Mutations in a minibinder against ribosomal protein uL22

The surface that the binder covered on bacterial large ribosomal subunit protein uL22 was formed mostly by helices and their adjoining loops, with nonpolar side chains lying among charged ones. All effects on binding described here, like the structures, were computed from a model's assessment of the interface rather than measured.

Target sequence: MEYQATTKYIRTSTRKVRLIADAIRGKRVDRAIAILAMTPKIAAEPILKTLLSAIANAKKTVADAHTLGITQIIVMGGPVMKRFHAVSRGMAHAYKKRMTHVKIVIEEKGDQPSSKAGK

Starting binder, 68 residues: GEEEERLERYIEAALALSSKVLSALFSSGGDDEETREIAREYEALRRRILRAIRNGEISPEAVLRALQ

The two are predicted to dock like this:
């Protein structure tokens, strides 16, 4: 059974968010929290928040949070926000500020049950 | 070496704190004083780690490799 959470409108570029997402994809949630604690990037905070929300959604069904692992992290570009700096020289230039959405999907990852076919 | 020992201590502390975070989240919805104390511990550990990285005491690349 899958559990998930999404955080929208993160004010950090998709590239920066993807770097952190790549570091935690496939990890058990306890290791992912530790990686995020040791990550010196501002985007680690909203990603942690999203992960904790997904874990909280599993509380009703899962007995032990340590069995949970990240199966997917989906990083999407959101609506582009225009930003203007009031500059003292030349005209202000409109530039795009990309908003990022993150969805984290987690599942119970016990030791793998025996599987003969791998399907 | 001493650099490896420092890295291992930070990793061990981060993993222990992760377990505390998970337990708090599952016990009462993360809304009690114990949970707030754990959040403060998380932030304190994170500040120490970021300072250690800035000071060159540990490498951010080594951290990511060790946690793979």
């Amino acid at each position: 059974m899958e559990y998930q959470a999404t955080t929208k409108y993160i004010r950090t570029s998709t590239r920066k968010v993807r770097l952190i997402a790549d570091a935690i994809r496939g990890k058990r949630v306890d290791r992912a929290i530790a990686i995020l604690a040791m990550t010196p990037k501002i985007a680690a905070e909203p990603i942690l928040k999203t992960l904790l929300s997904a874990i909280a959604n599993a509380k009703k069904t899962v007995a032990d949070a340590h069995t949970l692992g990240i199966t997917q992290i989906i990083v999407m570009g959101g609506p582009v926000m225009k930003r203007f700096h009031a500059v003292s020289r030349g005209m202000a230039h409109a530039y795009k500020k990309r908003m990022t959405h993150v969805k984290i999907v987690i599942e119970e990852k016990g030791d793998q049950p025996s599987s003969k076919a791998g399907k | 070496g001493e650099e490896e020992e420092r890295l291992e201590r930070y990793i061990e502390a981060a993993l222990a704190l992760s377990s505390k975070v998970l337990s708090a989240l599952f016990s009462s919805g993360g809304d009690d004083e114990e949970t707030r104390e754990i959040a403060r511990e998380y932030e304190a550990l994170r500040r120490r780690i970021l300072r250690a990285i800035r000071n060159g005491e540990i490498s951010p690349e080594a951290v990511l490799r060790a946690l793979q």

The binder's first helix lay along the target from M38 to the region around I55 and H66. Its second helix met the target segment from L36 to K41, and its third touched target A34, I35 and M38. Each mutant was made from the best design so far, initially this one, and every mutation refers to the binder.

L15F/S19D left the calculation essentially unmoved. In the first helix, phenylalanine covered target R31 and A34 as leucine had. Aspartate retained serine's hydrogen bond to target H66 but brought a like charge near target D30. The starting design was kept.

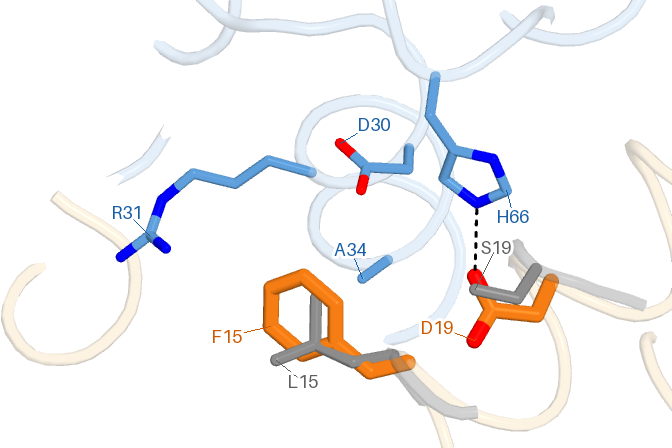
L15F/S19D beside target D30, R31, A34 and H66, with old side chains gray, new ones orange and target residues blue. In every panel, a dashed line is a polar contact in that particular model; the text goes by what most predictions agree on, which may be fewer bonds.

I11V/P60R was favored by the calculation. The shorter valine in the first helix only grazed target M38, while arginine in the third reached target P40, where proline had made no lasting contact. Binder L67 also settled against target M38. Either mutation could have been responsible, and both were carried forward.

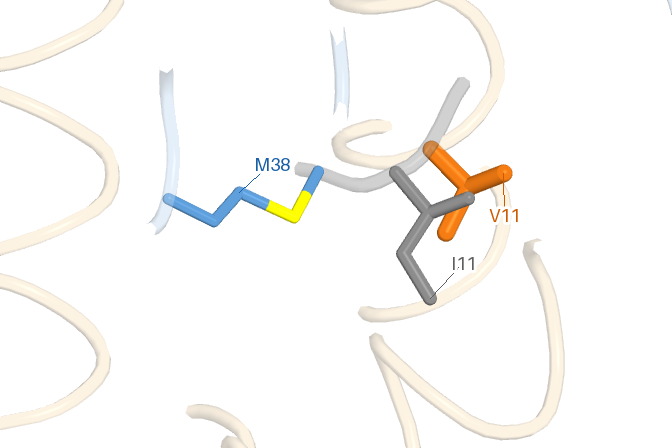
I11V beside target M38.

L15Y/L22M/L50F was strongly disfavored. Tyrosine added a hydrogen bond to target R31, but methionine lost leucine's contacts with target D30 and H66, and phenylalanine in the second helix exchanged target M38 for T39. Binder S18 and S19 also lost hydrogen bonds, suggesting that the first helix was less well seated.

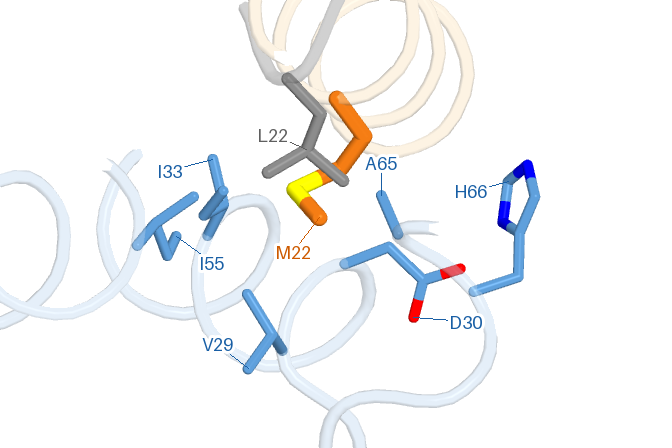
L22M among target V29, D30, I33, I55, A65 and H66.

For V11T/G29Y/R60L, the calculation was sharply unfavorable. The mutations put a hydroxyl near target M38, replaced a flexible loop glycine near target K59 and removed the arginine from target P40. No reliable binding arrangement emerged, so their separate effects could not be traced.

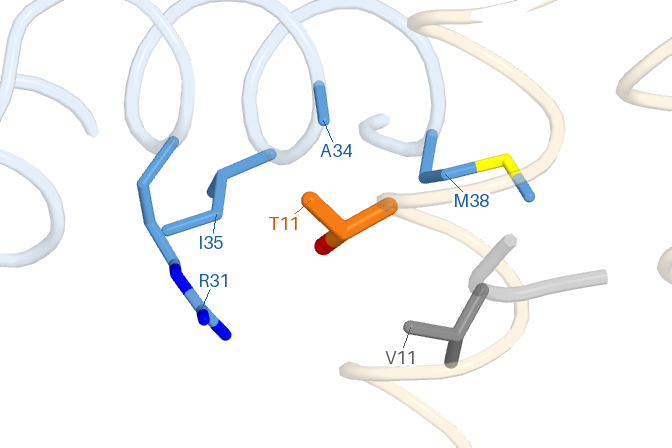
V11T with target R31, A34, I35 and M38.

S18F/F26K/R46Y was also heavily disfavored, and the binder could not be placed with confidence. The serine and arginine had formed hydrogen bonds to the target backbone, and the phenylalanine had rested among target I55, V62 and A65. Crowding, lost hydrogen bonds and a charge in nonpolar surroundings were all plausible causes.

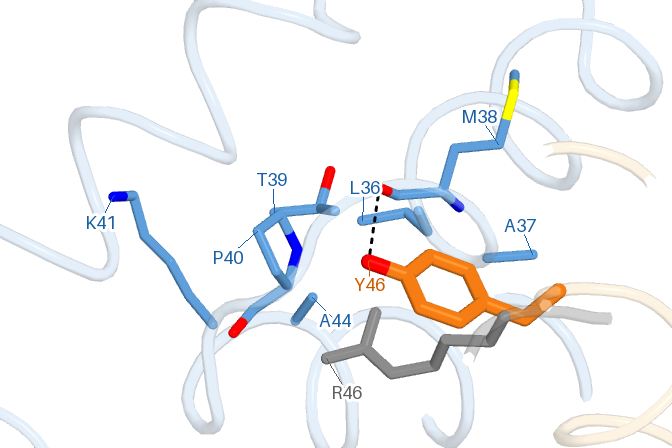
R46Y with target L36 through K41 and A44.

The mutant S18V/R60L was disfavored by a wide margin. Valine still touched target D30, I33 and A34, but lacked serine's hydroxyl for bonding to the backbone, while leucine maintained contact with target P40. Binder A14 lost contact with target A34, so the branched valine may have wedged the helices apart.

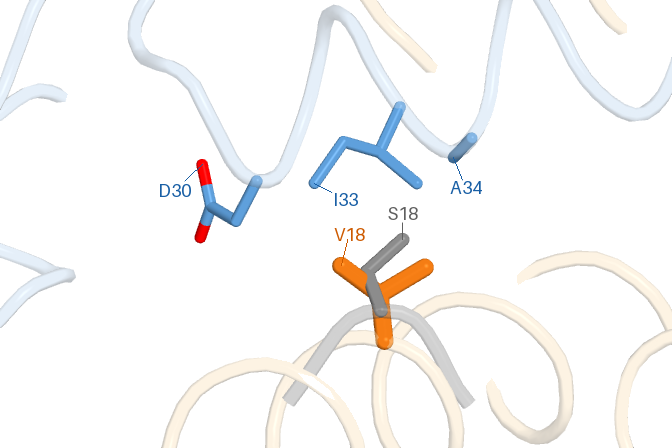
S18V beside target D30, I33 and A34.

V11I/A13P/R60P, which restored two starting residues and put a proline in the first helix, was strongly disfavored. Isoleucine met target M38, binder P60 touched target P40, and position 13 stayed off the interface. These contacts explained little, although proline may have destabilized the first helix.

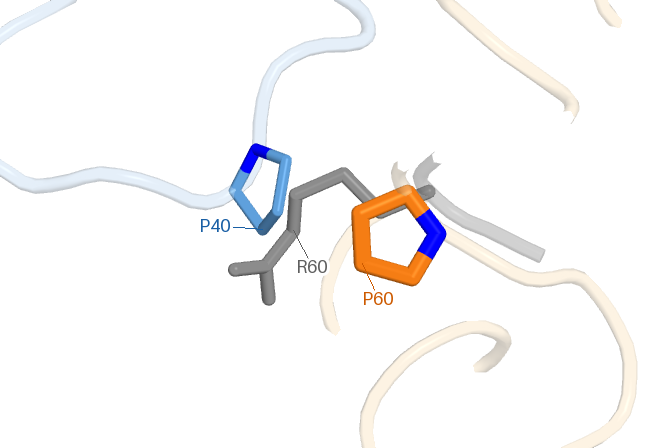
R60P beside target P40, with the old binder laid onto the new pose.

With L22Q/L64I, the calculation turned sharply against the design and gave no dependable complex. Binder L22 had nestled among target V29, I33 and I55, whereas L64 had only brushed target I35. A polar amide in that nonpolar hollow seemed the likelier cost.

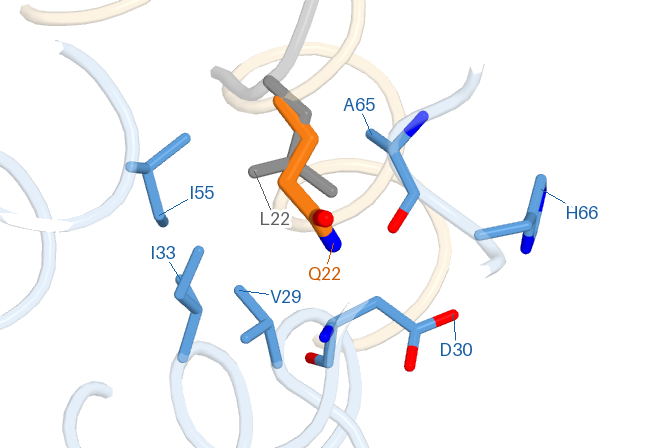
L22Q among target V29, D30, I33, I55, A65 and H66.

Y42R/I53S/L64R was disfavored. In the second helix, arginine traded tyrosine's hydrogen bonds to the backbone of target I33 and A37 for a salt bridge with target E45, which binder R46 also engaged. Positions 53 and 64 lost their faint contacts, and binder S18 and S19 lost hydrogen bonds. The new charge pairs apparently did not compensate.

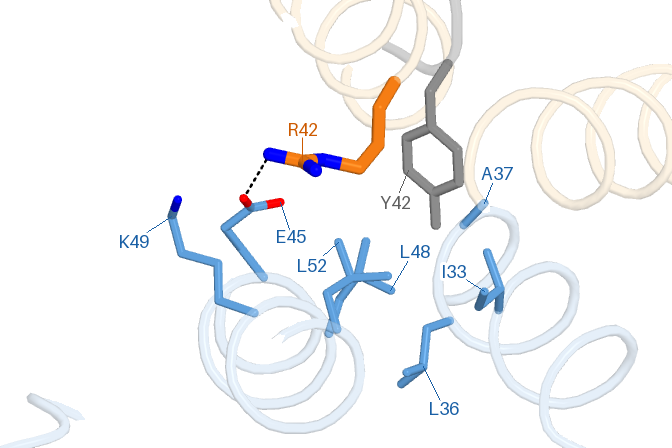
Y42R with target I33, A37, E45 and L48.

S18Y/L50S/Q68M was greatly disfavored, leaving the binder's position uncertain. A large ring replaced the serine close to the target backbone, and a small polar residue replaced the leucine covering target M38 and P40; either might have spoiled the fit. The binder's terminal glutamine had bonded to target R31 through its backbone.

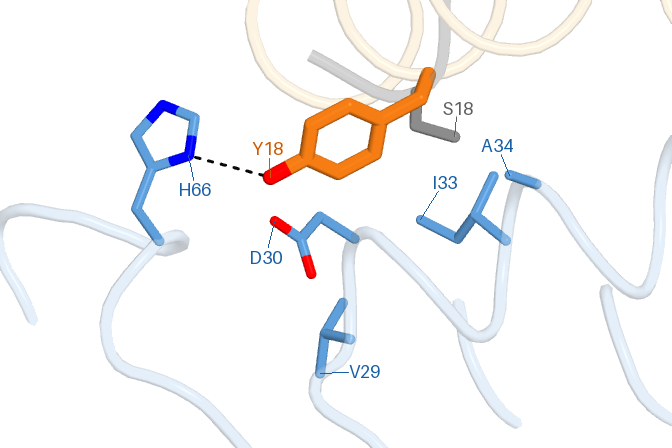
S18Y with target V29, D30, I33, A34 and H66.

L22Q/R46Q/L50V was likewise strongly disfavored, with no trustworthy structure. Besides making binder position 22 polar, it shortened the side chains that had bonded to the backbone of target L36 and T39 and covered target M38 and P40. The first and second helices may both have lost their hold.

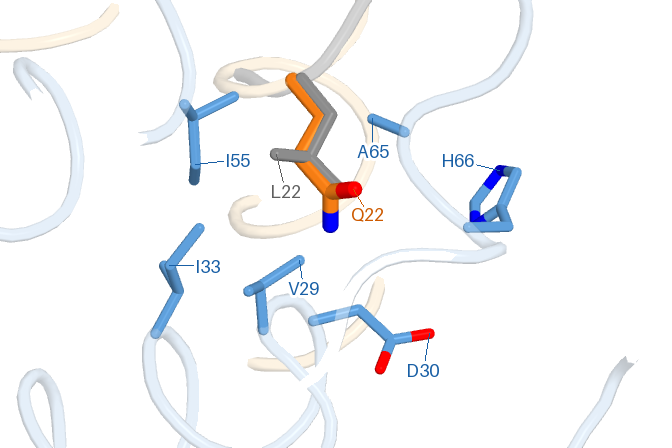
L22Q with target V29, D30, I33, I55, A65 and H66.

On L25M/R46E/I49M the calculation was again very unfavorable, and no placement was convincing. Flexible methionines replaced side chains lying against target L52, I55 and M38. Glutamate could not donate arginine's hydrogen bonds to backbone carbonyls, and might also have been repelled by target E45.

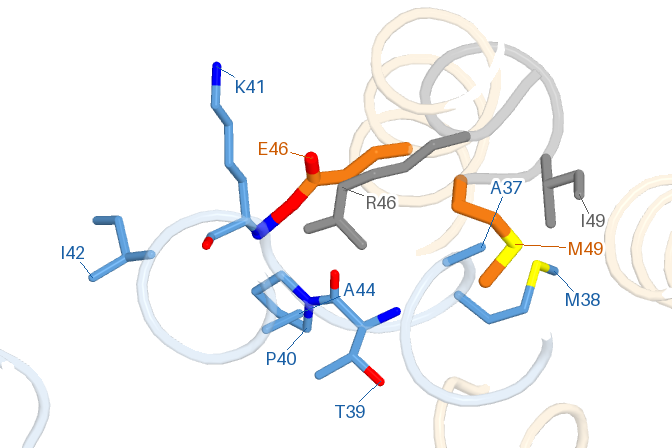
R46E/I49M with target A37 through I42 and A44.

S23D/V63A/L64I was favored and became the best design so far. Aspartate, at a previously idle position in the first helix, took over the hydrogen bond to target H66 from binder S19. In the third helix, alanine kept contact with target M38, while isoleucine engaged target I35 and M38 where leucine had only skimmed I35. Together they may have let that helix fit more closely.

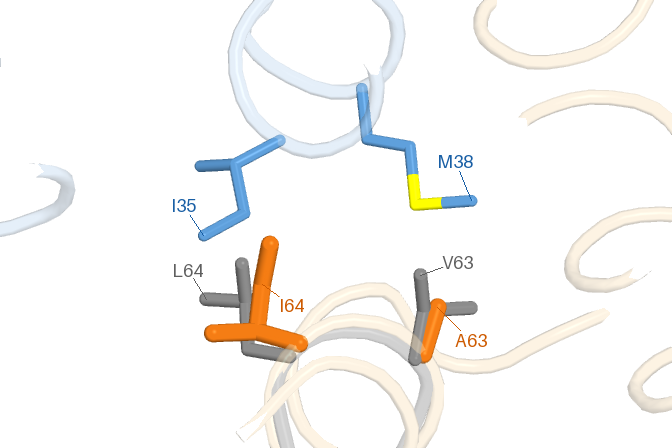
V63A/L64I beside target I35 and M38.

S18W/L50W was heavily disfavored, and the complex could not be modelled reliably. Tryptophan was probably too large for serine's place against target D30 and I33, for leucine's against target M38 and P40, or for both.

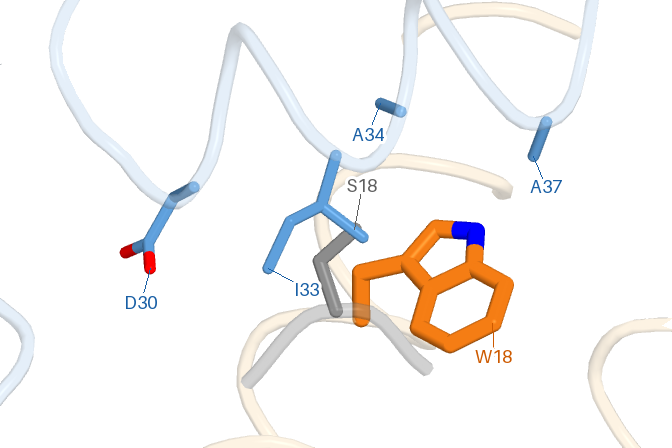
S18W with target D30, I33, A34 and A37.

F26Y/R46M/A63V, too, was disfavored by a large margin and yielded no secure arrangement. Tyrosine added a hydroxyl to a ring enclosed by target I55, A58 and V62 through A65, and methionine could not reproduce arginine's bond to the backbone of target T39. Valine had been accommodated at binder position 63 before, making it the weaker suspect.

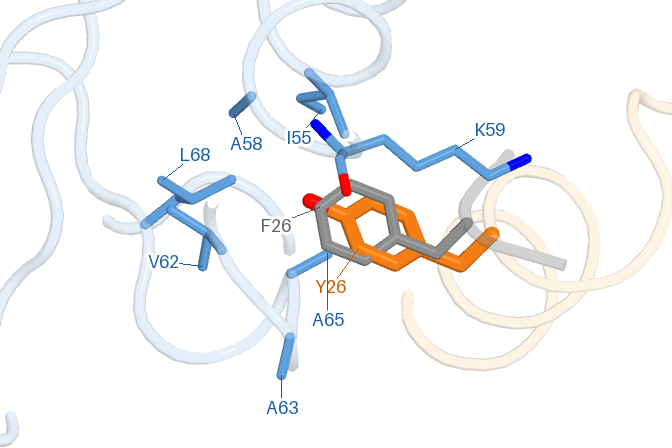
F26Y among target I55, A58, K59, V62, A63, A65 and L68.

L7R/V21I/L25I found favor in the calculation, and all three mutations were retained. In the first helix, I21 turned glancing contacts with target I33 and L52 into firm ones, and I25 reached target A56 as well as L52 and I55, suggesting fuller coverage of this nonpolar face. The arginine made no steady contact, and the hydrogen bond to target H66 returned from binder D23 to S19.

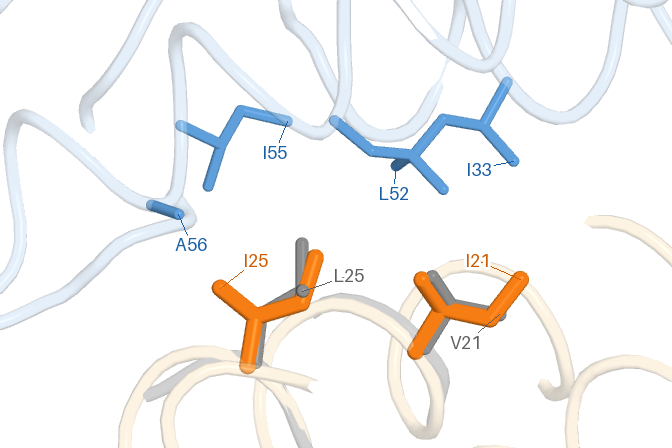
V21I/L25I beside target I33, L52, I55 and A56.

L15F/S19E/F26H was strongly disfavored. Binder position 15 shifted from target R31 and A34 to D30, and glutamate touched target H66 without serine's hydrogen bond. Histidine bonded to the backbone of target A63 but gave up the rest of phenylalanine's broad contact, probably a poor exchange.

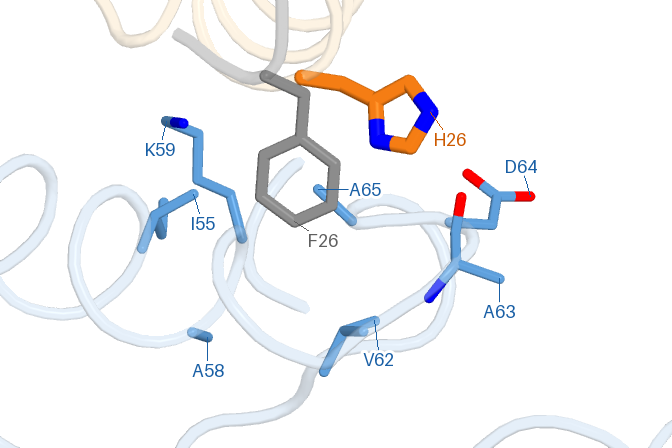
F26H with target I55, A58, K59 and V62 through A65.

S18A/G30L/A39L was favored by the calculation and adopted. Alanine stayed against target D30 and I33 without serine's hydrogen bonds, implying that smallness mattered more there than the hydroxyl. The leucines, at previously unengaged positions in a binder loop and the second helix, converged on target L52, with L30 also reaching target A56. Binder D23 regained its bond to target H66.

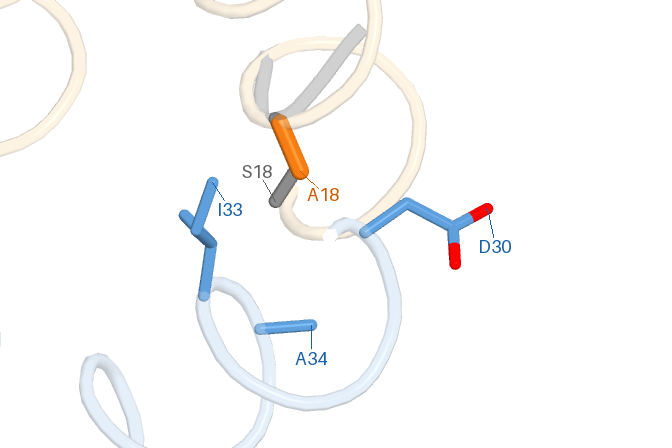
S18A beside target D30, I33 and A34.

This mutant was the best overall, strongly favored over the start and with a confidently predicted interface. It carried L7R/I11V/S18A/V21I/S23D/L25I/G30L/A39L/P60R/V63A/L64I.

Final binder: GEEEERRERYVEAALALASKILDAIFSSGLDDEETREILREYEALRRRILRAIRNGEISREAAIRALQ

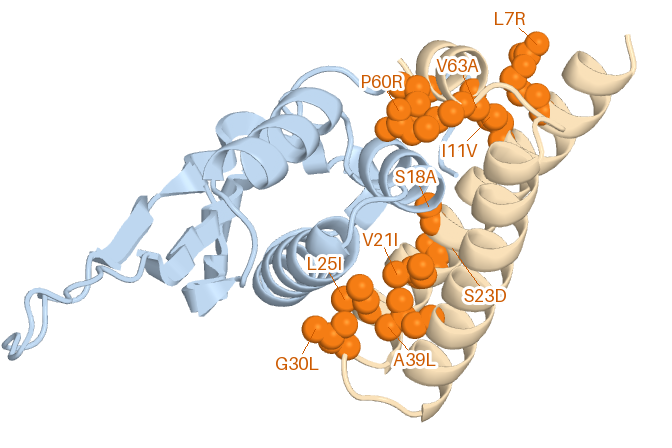
The final complex, with the target pale blue, the binder pale orange and side chains that differ from the start as orange spheres.

Because mutations always came in groups, the preferences of single positions remained inferences. The predictions favored a nonpolar interface built on binder L22, against target V29, I33 and I55, and binder F26, between target I55 and the loop around V62. They favored aliphatic side chains at binder positions 21, 25, 30 and 39 around target L52, and at 11, 49, 50, 63, 64 and 67 around target M38. Polar contacts completed the preferred surface: binder Y42, R46 and R60 bonded to the target backbone, and binder S19 and D23 to target H66. Binder position 18 was best kept as small as alanine or serine. The predictions went against designs that enlarged it, replaced binder L22, F26, Y42, R46 or L50, or put a proline within the first helix.